Minibinder substitutions against a Burkholderiales BamE domain protein

The target was the outer membrane protein assembly factor BamE domain-containing protein from Burkholderiales.

Target sequence: MHAKLDALRRTAPALAATLLLSACAAFSPVTPGMTGDQVAARLGKPTRVLPMGESTRWQYAAGQQAIMVDLDTAGRVTSARQVLNASDFARIEVGLWTRARVQSEFGPPAKVDRVASWPGDIMTYRWREFEDLLFWVYLDQNDVVQRTGQGLDLSRDPPHDRF

Starting minibinder sequence: DYYYYYYYYYYYRYFRRFLRKLYRKNGYRFDDQGFPYLFDDEGYRYYFYYKDGKLYFYIKRIKDD

Here is the predicted structure of the unmutated complex.
């Protein structure tokens, strides 16, 4: 009953705010239970479609965002999440994850580099928290993650917020 | 230690503009251990370290020997 009461509390201000939140929800992300056609109507064509065991993942990757929409065997959304963030990057298991696993979880990198001081490719993800940031994923010669790193993304002007 | 944290928040705007000039000129480079850095024409390297939601930086002088 607490979960239903919490939904009613959000729906009750959301009845007033559901007209406002429904206007906002017409611009909101995908929710569980939607069909693939409803997802496509809201987000357009996915950047990539991947098998994820028995489910299917639609990736929506653009700039500093990558939304992973998982659909079950009936074609209905089970989850939809923006995955370019610190807690999700922390899921990477150094020594275990591969290039393919990283890209299935985070989408395509913004760039891939090879440098003389490292024996494999370095994938770069752009993301944002309080700052525009870079996340580097260092691969070895077998495409296994051996290091991650972070820095500033200085390709953009600073945000209008002031310190 | 508090100089790194305090310095970042008070001088962020000035250092970001300076670092952005370095970035636009040279981009990030990777040192002999693969760590990314920005650099200037005077032999200084600018490294970043992100921990617990906070960005730290430090500056190293590299000799041309």
């Amino acid at each position: 009953m607490h979960a239903k009461l919490d939904a009613l509390r959000r729906t009750a201000p959301a009845l007033a705010a559901t007209l406002l939140l429904s206007a906002c929800a017409a611009f909101s992300p995908v929710t569980p239970g939607m069909t693939g056609d409803q997802v496509a109507a809201r987000l357009g064509k996915p950047t990539r479609v991947l098998p994820m065991g028995e489910s299917t993942r639609w990736q929506y990757a653009a700039g500093q965002q990558a939304i992973m929409v998982d659909l079950d065997t009936a074609g209905r959304v089970t989850s939809a999440r923006q995955v370019l963030n610190a807690s999700d990057f922390a899921r990477i298991e150094v020594g275990l994850w591969t290039r393919a696993r990283v890209q299935s979880e985070f989408g395509p990198p913004a760039k891939v580099d090879r440098v003389a001081s490292w024996p494999g490719d370095i994938m770069t993800y752009r993301w944002r928290e309080f700052e525009d940031l870079l996340f580097w994923v260092y691969l070895d010669q077998n495409d296994v993650v051996q290091r991650t790193g972070q820095g500033l993304d200085l390709s953009r002007d600073p945000p209008h917020d002031r310190f | 230690d508090y100089y790194y944290y305090y310095y970042y928040y008070y001088y962020y705007r000035y250092f970001r503009r300076f670092l952005r000039k370095l970035y636009r000129k040279n981009g990030y480079r990777f040192d002999d251990q693969g760590f990314p850095y920005l650099f200037d024409d005077e032999g200084y390297r600018y490294y970043f370290y992100y921990k617990d939601g906070k960005l730290y930086f430090y500056i190293k002088r590299i000799k041309d020997d």

Every structure and outcome here reflects a computed view of the interface, and none was measured in a laboratory.

The first design was p.Phe30Tyr/p.Gly34Ala/p.Phe35Leu. In the binder's first two strands, Phe30 lay against target Val115 and Ile122, the Gly34 backbone hydrogen-bonded to target Tyr138, and Phe35 rested on target Arg147. The result was predicted to be a far looser binder than its parent, the starting sequence. It could not be placed reliably; one possibility is that position 34 had no room for a methyl group.

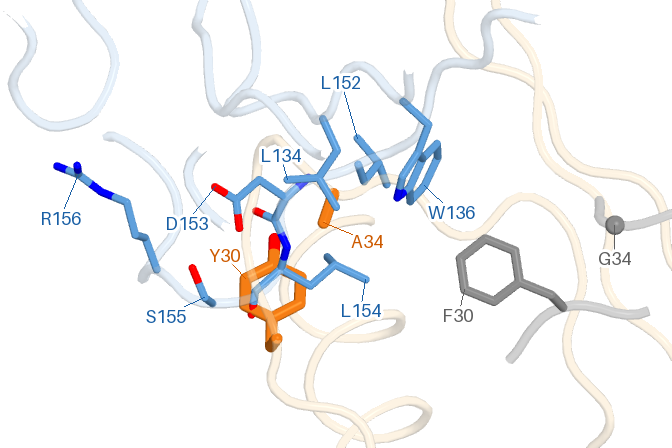
Substitutions p.Phe30Tyr/p.Gly34Ala on the parent's pose, with old side chains gray, new ones orange, and target residues including Leu134, Trp136 and Leu152 blue. In every panel, a dashed line is a polar contact in that particular model; the description keeps to bonds found in a majority of the models.

In p.Arg16Met/p.Phe35Trp/p.Tyr50Phe, the binder's helical Arg16 had hydrogen-bonded to the backbone of target Asp153 and Arg156, Phe35 had met target Arg147, and third-strand Tyr50 had hydrogen-bonded to target Glu129. Predicted binding got far worse. No dependable arrangement emerged, perhaps because methionine and phenylalanine side chains cannot donate those hydrogen bonds.

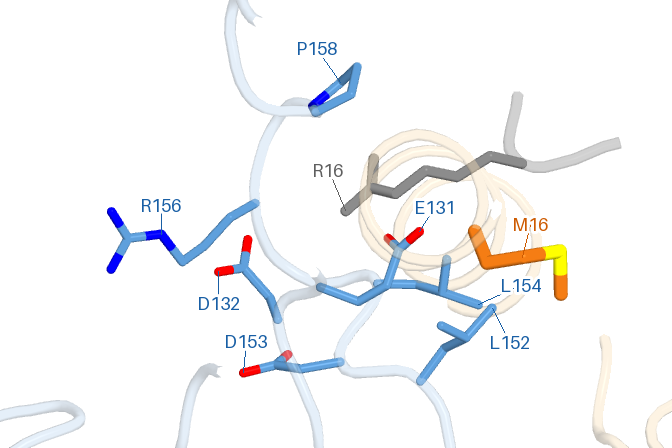
Substitution p.Arg16Met on the parent's pose, near target Asp153, Leu154 and Arg156.

Next came p.Tyr9His/p.Arg13Pro/p.Tyr50Arg. The binder's loop Tyr9 and helical Arg13 had no steady partners, while Tyr50 touched target Glu129 and Gln150. This variant was predicted to bind better and became the parent. In a shifted pose, Arg50 formed a salt bridge with target Glu129, lay against target Trp127 and hydrogen-bonded to target Gln150. Pro13 met target Phe163, and His9 grazed target Glu131. Arginine plausibly suited this acidic and aromatic patch, although its contribution was not isolated.

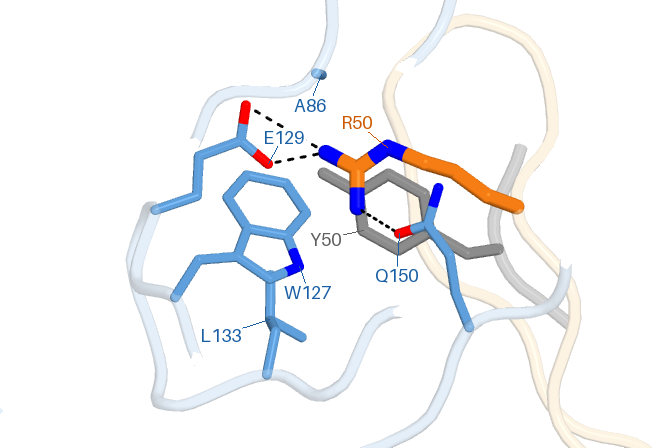
Substitution p.Tyr50Arg with target Trp127, Glu129 and Gln150.

Design p.Tyr23Arg/p.Leu38Pro/p.Arg50Gln replaced that arginine, along with helical Tyr23, which lay on target Leu154 and Ser155, and second-strand Leu38, which brushed target Leu154. The modelled complex was greatly destabilized, and its geometry was uncertain. Proline may have disrupted the strand, and neutral glutamine could not keep the salt bridge.

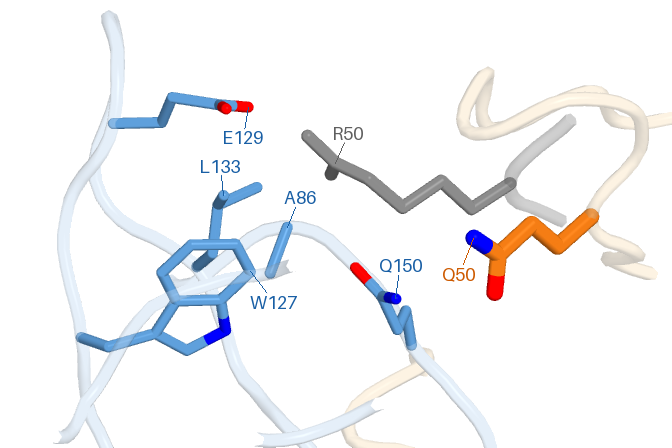
Substitution p.Arg50Gln on the parent's pose, near target Trp127, Glu129 and Gln150.

Before p.Leu19Met/p.Arg20His/p.Asp31Ser, the binder's helical Leu19 touched target Leu154, and Arg20 paired with target Asp157 and hydrogen-bonded to the nearby backbone. The backbone of binder Asp31 bonded to target Ser117. The design was a far looser binder in prediction. Met19 added target Leu152, His20 and Ser31 kept the hydrogen bonds, and binder Arg24 took over the salt bridge, so the contacts did not readily explain the loss.

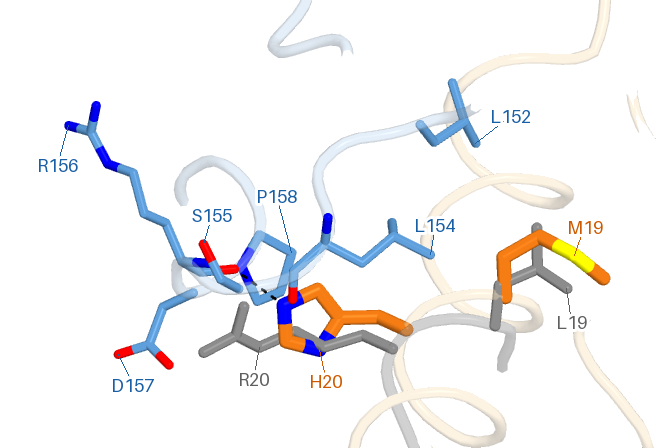
Substitutions p.Leu19Met/p.Arg20His with target Leu152, Leu154 and Asp157.

Design p.Pro13Ile/p.Arg20Ile/p.Leu55Ile changed the binder's contacts with target Phe163, Asp157 and Leu152 respectively, the last made from the fourth strand. Computed binding fell steeply, leaving no trustworthy placement. Isoleucine at position 20 offered no charge and, being branched near the backbone, may also have suited the helix poorly.

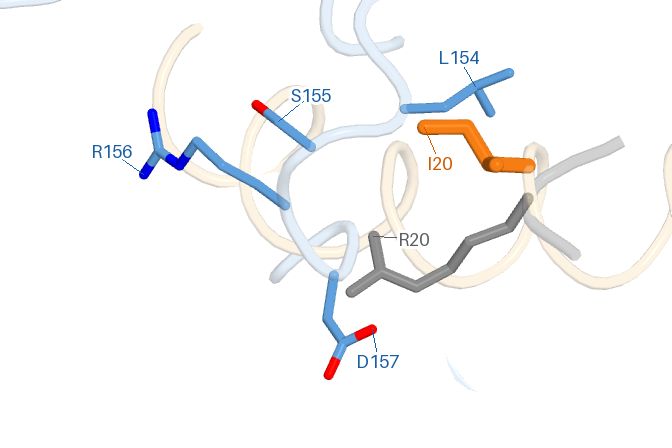
Substitution p.Arg20Ile on the parent's pose, near target Leu154, Arg156 and Asp157.

In p.Arg20Phe/p.Asp32Glu/p.Phe48Trp, binder Arg20 was replaced together with loop Asp32, which skimmed target Ser117, and third-strand Phe48, which covered target Gly151 and Leu152. The variant was expected to bind far worse. Its contacts were unresolved, but the lost salt bridge or crowding by the larger tryptophan could have contributed.

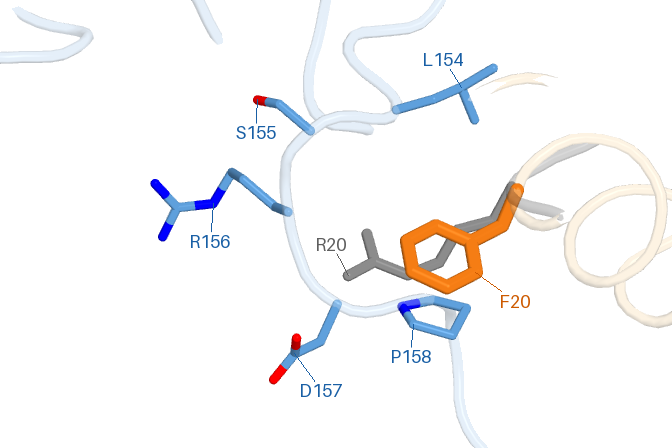
Substitution p.Arg20Phe with target Leu154, Asp157 and Pro158.

Design p.Arg20Trp/p.Tyr28Thr/p.Arg50Tyr exchanged two salt-bridging binder arginines and loop Tyr28, which lay on target Leu134 and Trp136 and bonded to the backbone of target Leu152. The predicted complex was destabilized. The pose shifted: Trp20 rested on target Asp157 and Pro158, Thr28 had no steady partner, and Tyr50 kept only target Gln150. New contacts from binder Tyr12 and Phe57 apparently did not make up for the lost polar bonds and ring packing.

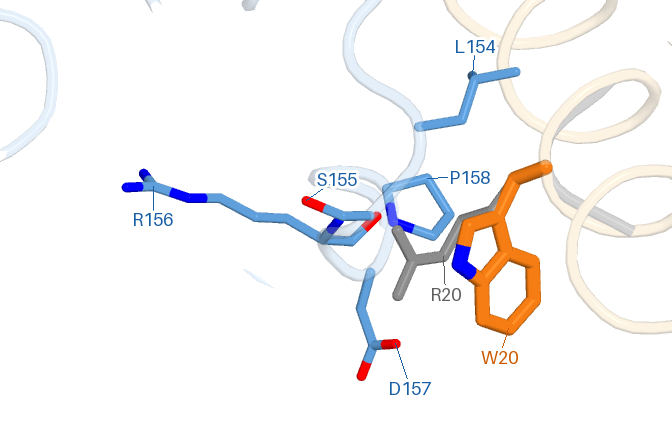
Substitution p.Arg20Trp with target Asp157 and Pro158.

Before p.Pro13Leu/p.Asp32Ile/p.Gly34Glu, binder Pro13 met target Phe163, Asp32 grazed target Ser117, and Gly34 bonded to target Tyr138. The result was modelled as a much looser binder. It adopted a different pose, with Ile32 along target Gln150 to Leu152, Leu13 just reaching target His160 and Asp161, and Glu34 unengaged. A charged side chain in place of glycine may have prevented the original close approach.

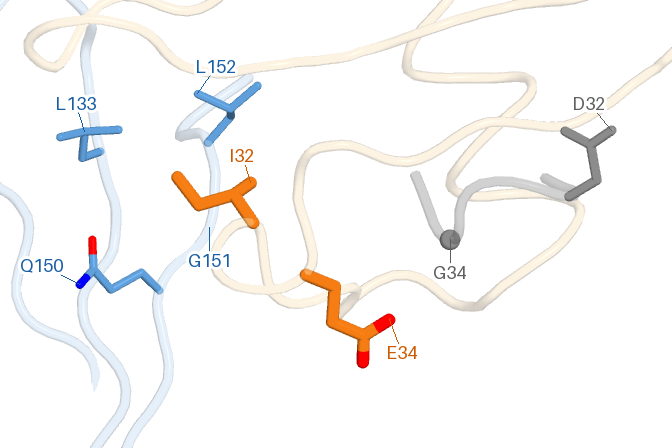
Substitutions p.Asp32Ile/p.Gly34Glu near target Gln150, Gly151 and Leu152, with the parent laid onto the new pose.

Design p.Tyr5Arg/p.Tyr11Lys/p.Phe30Trp altered two binder loop tyrosines without steady contacts, plus Phe30, which sat on target Val115 and Ile122. Predicted binding improved, and this became the parent. Trp30 kept both partners and added target Trp136 and Tyr138. Arg5 and Lys11 stayed unengaged, but binder Tyr8 gained target Glu131 and Leu152, and binder Tyr10 gained target Phe130. The broader ring, a rearranged loop or both could have helped.

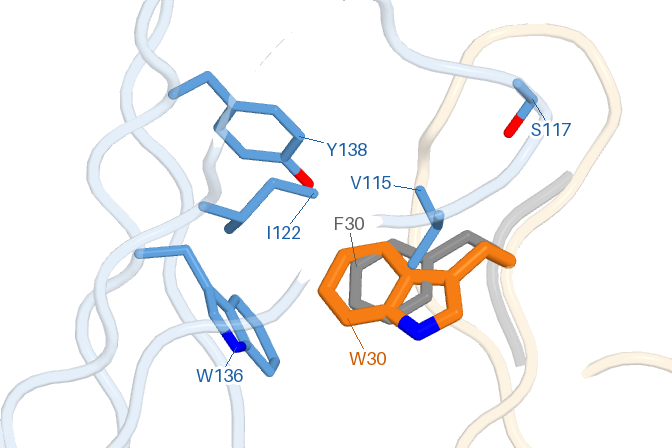
Substitution p.Phe30Trp with target Val115, Ile122, Trp136 and Tyr138.

In p.Pro13Arg/p.Leu38Val/p.Arg50Tyr, the binder residues facing target Phe163 and Glu129 reverted to their starting identities, and the leucine grazing target Leu154 was shortened. This variant was predicted to bind worse. Val38 kept its light contact, but Arg13 had no steady partner, Tyr50 retained only target Gln150, and the shifted pose lost the new contacts of binder Tyr8 and Tyr10. The missing salt bridge was a plausible contributor.

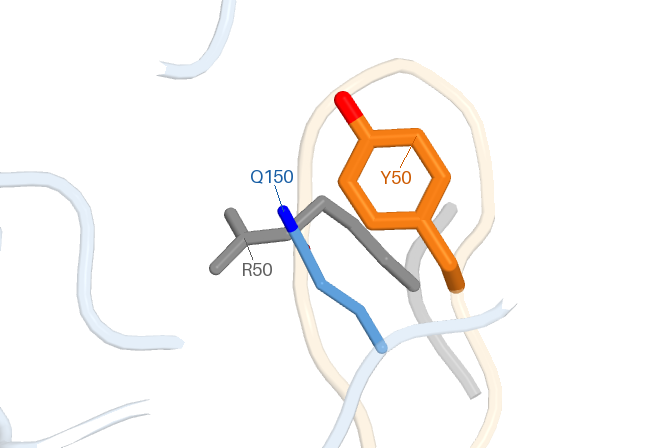
Substitution p.Arg50Tyr near target Gln150, with the parent laid onto the new pose.

Design p.Arg20Asn/p.Asp31Glu/p.Phe48Val changed the binder's salt bridge to target Asp157, the residue bonded to target Ser117, and the ring over target Gly151 and Leu152. The computed complex was strongly destabilized, with no clear binding orientation. Asparagine and valine may have been too short to reach their predecessors' partners.

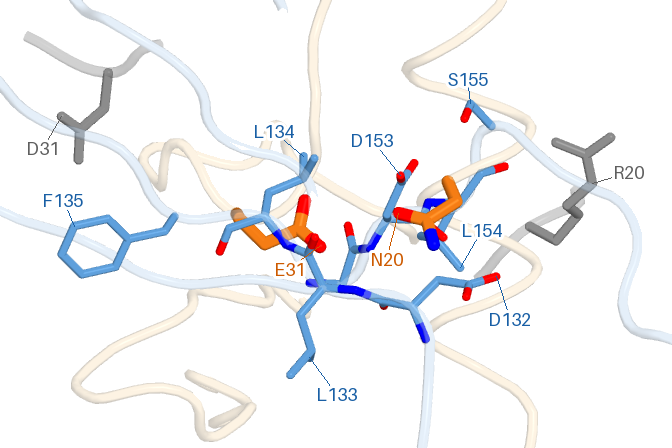
Substitutions p.Arg20Asn/p.Asp31Glu on the parent's pose, with target Asp132, Leu152 and Leu154.

Before p.Arg17Ile/p.Asp31Phe/p.Arg50Gly, the binder's helical Arg17 leaned on target Phe163, Asp31 bonded to target Ser117, and Arg50 engaged target Trp127, Glu129 and Gln150. The prediction was a far looser binder, which could not be positioned with confidence. Glycine removed the whole side chain at position 50 and may also have loosened the strand.

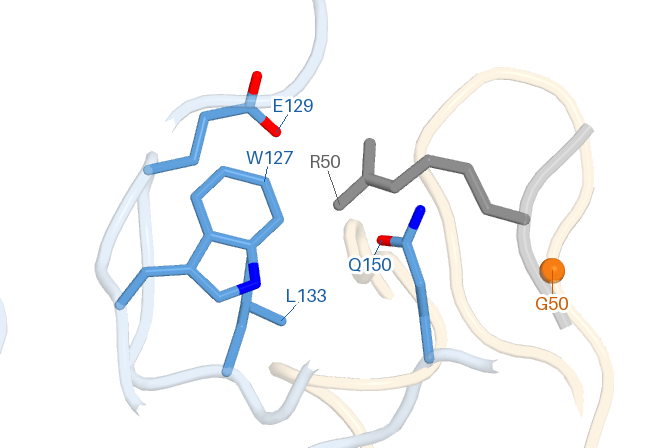
Substitution p.Arg50Gly on the parent's pose, near target Trp127, Glu129 and Gln150.

Design p.Arg20Asp/p.Arg24Pro/p.Arg50Leu replaced the binder arginines paired with target Asp157 and Glu129, and helical Arg24, which lightly touched target Asp157. Modelled binding got much worse. Asp20 and Pro24 had no steady contacts, and Leu50 met only target Gln150. Aspartate was probably repelled by the acidic surface, and proline may have distorted the helix.

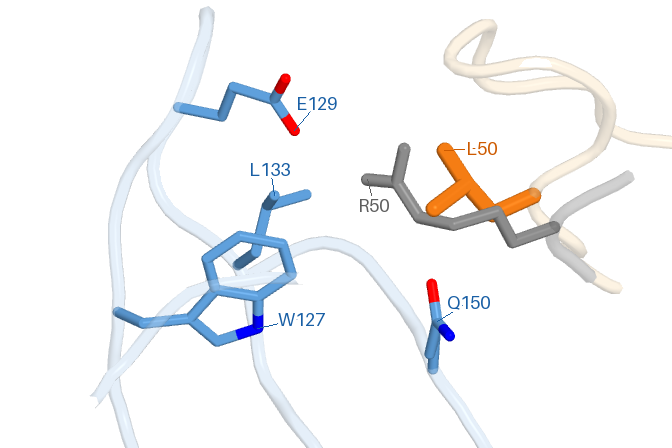
Substitution p.Arg50Leu with target Trp127, Glu129 and Gln150.

In p.Arg24Lys/p.Trp30Ile/p.Arg50Val, binder Arg24 had skimmed target Asp157, Trp30 had spanned target Val115, Ile122, Trp136 and Tyr138, and Arg50 had paired with target Glu129. The variant was expected to bind far worse. In a shifted pose, Lys24 was unengaged and Val50 scarcely reached target Gln150. Ile30 kept target Val115 and Tyr138 and bonded through its backbone to target Ser117. The smaller side chains likely gave up both packing and charge pairing.

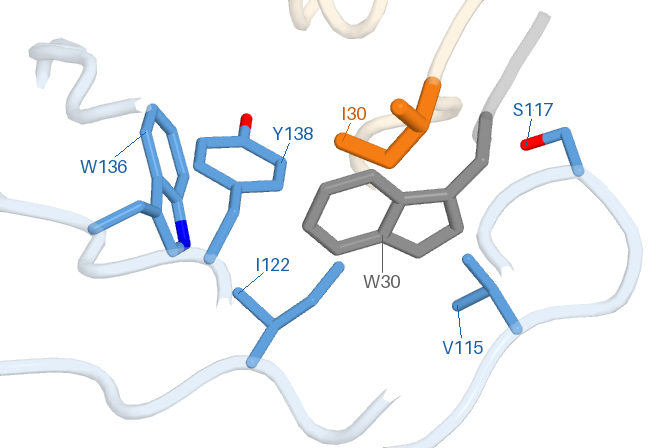
Substitution p.Trp30Ile with target Val115, Ile122, Trp136 and Tyr138.

Design p.His9Tyr/p.Tyr23Leu/p.Trp30Tyr changed binder His9, by then without a steady partner, Tyr23 on target Leu154 and Ser155, and Trp30 on the patch around target Val115. The predicted complex was stabilized, and this became the parent. Tyr9 hydrogen-bonded to target Glu131 and touched target Leu152, Leu23 lay along target Leu152 to Leu154, and binder Tyr10 gained a hydrogen bond to target Glu129. Tyr30 kept only target Val115, suggesting that gains in the loop and helix outweighed the reduced strand contact.

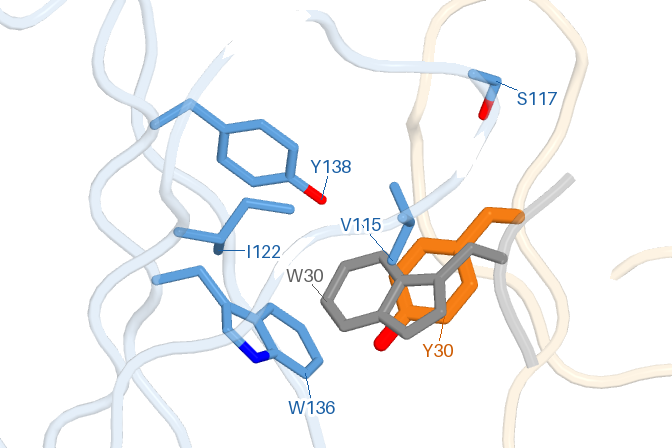
Substitution p.Trp30Tyr with target Val115, Ile122, Trp136 and Tyr138.

Before p.Tyr9Arg/p.Tyr14Lys/p.Phe48Tyr, binder Tyr9 engaged target Glu131 and Leu152, helical Tyr14 had no steady partner, and Phe48 covered target Gln150 to Leu152. The result was computed to be a far looser binder. Arg9 formed a salt bridge with target Glu131 and Tyr48 reached target Trp136, but the pose shifted and binder Tyr10 lost target Glu129 and Phe130. The added charge pair may have come at the cost of the loop's fit.

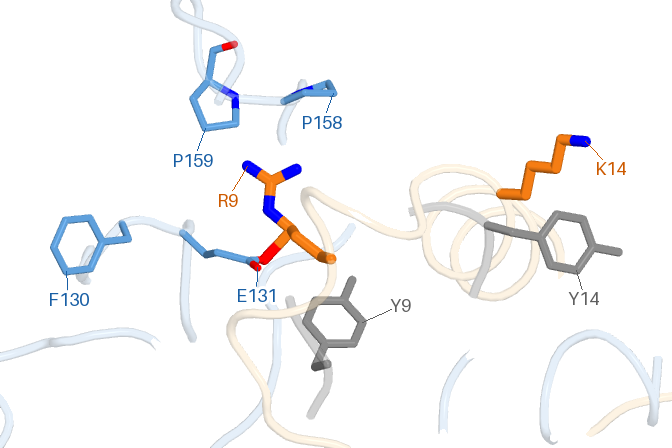
Substitutions p.Tyr9Arg/p.Tyr14Lys near target Phe130, Glu131 and Pro158, with the parent laid onto the new pose.

In p.Lys21Val/p.Tyr28Met/p.Tyr30Ile, the binder's helical Lys21 had been unengaged, Tyr28 had met target Trp136 and the backbone of target Leu152, and Tyr30 had touched target Val115. Predicted binding dropped sharply, and no reliable pose remained. Losing two rings and a hydrogen-bonding hydroxyl at position 28 was a possible cause.

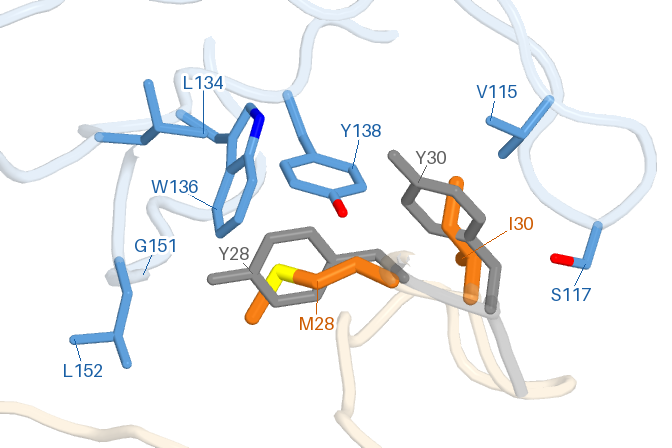
Substitutions p.Tyr28Met/p.Tyr30Ile on the parent's pose, near target Val115, Trp136 and Leu152.

Design p.Phe35Leu/p.Phe48Ser/p.Arg50Tyr replaced the binder's rings on target Arg147 and target Gln150 to Leu152, and its arginine paired with target Glu129. The variant was predicted to bind far worse, and its placement was uncertain. It probably lost nonpolar packing from two strands along with the salt bridge.

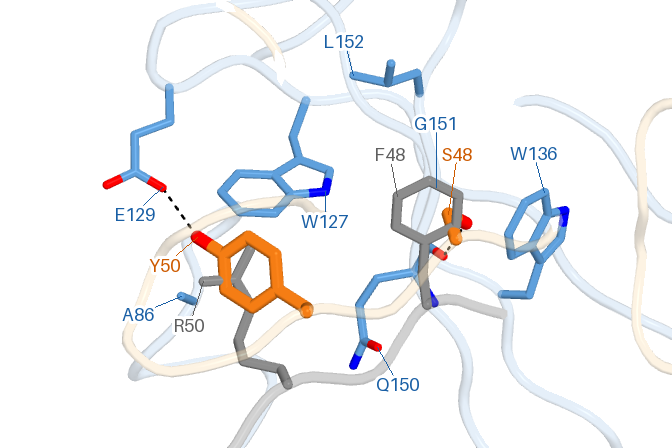
Substitutions p.Phe48Ser/p.Arg50Tyr with target Trp127, Glu129, Gln150 and Leu152.

The best design overall came from p.His9Tyr/p.Tyr23Leu/p.Trp30Tyr. It had a confidently modelled interface and was predicted to bind far better than the start, from which it differed by p.Tyr5Arg/p.Tyr11Lys/p.Arg13Pro/p.Tyr23Leu/p.Phe30Tyr/p.Tyr50Arg.

Final sequence: DYYYRYYYYYKYPYFRRFLRKLLRKNGYRYDDQGFPYLFDDEGYRYYFYRKDGKLYFYIKRIKDD

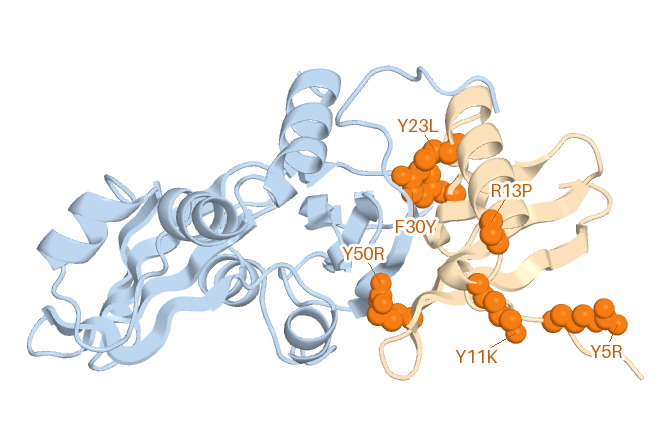
The final complex, with the target pale blue, the binder pale orange, and side chains that differ from the start as orange spheres.

The predictions favored arginines facing the target's acidic loops, although substitutions always came in groups and no single effect was isolated. Binder Arg50 paired with target Glu129 beside target Trp127. Binder Arg20, first paired with target Asp157, ended up sharing target Glu131 with binder Arg16. Every design that replaced one of these arginines fared worse.

They also favored aromatic and nonpolar side chains across the rest of the site: binder Tyr28 on target Trp136, Phe35 on target Arg147, Phe48 and Leu23 around target Leu152, and Tyr9 and Tyr10 hydrogen-bonding to target Glu131 and Glu129. Binder position 30 carried phenylalanine, tryptophan and tyrosine in successive parents, whereas both designs with isoleucine there did poorly. Glycine was preferred at binder position 34, whose backbone bonded to target Ser117 and Tyr138. The predictions argued against shrinking the contact rings at binder positions 28, 35 and 48, placing an acid at position 20, or introducing proline at positions 24 and 38, although proline was accepted at position 13, where the helix began.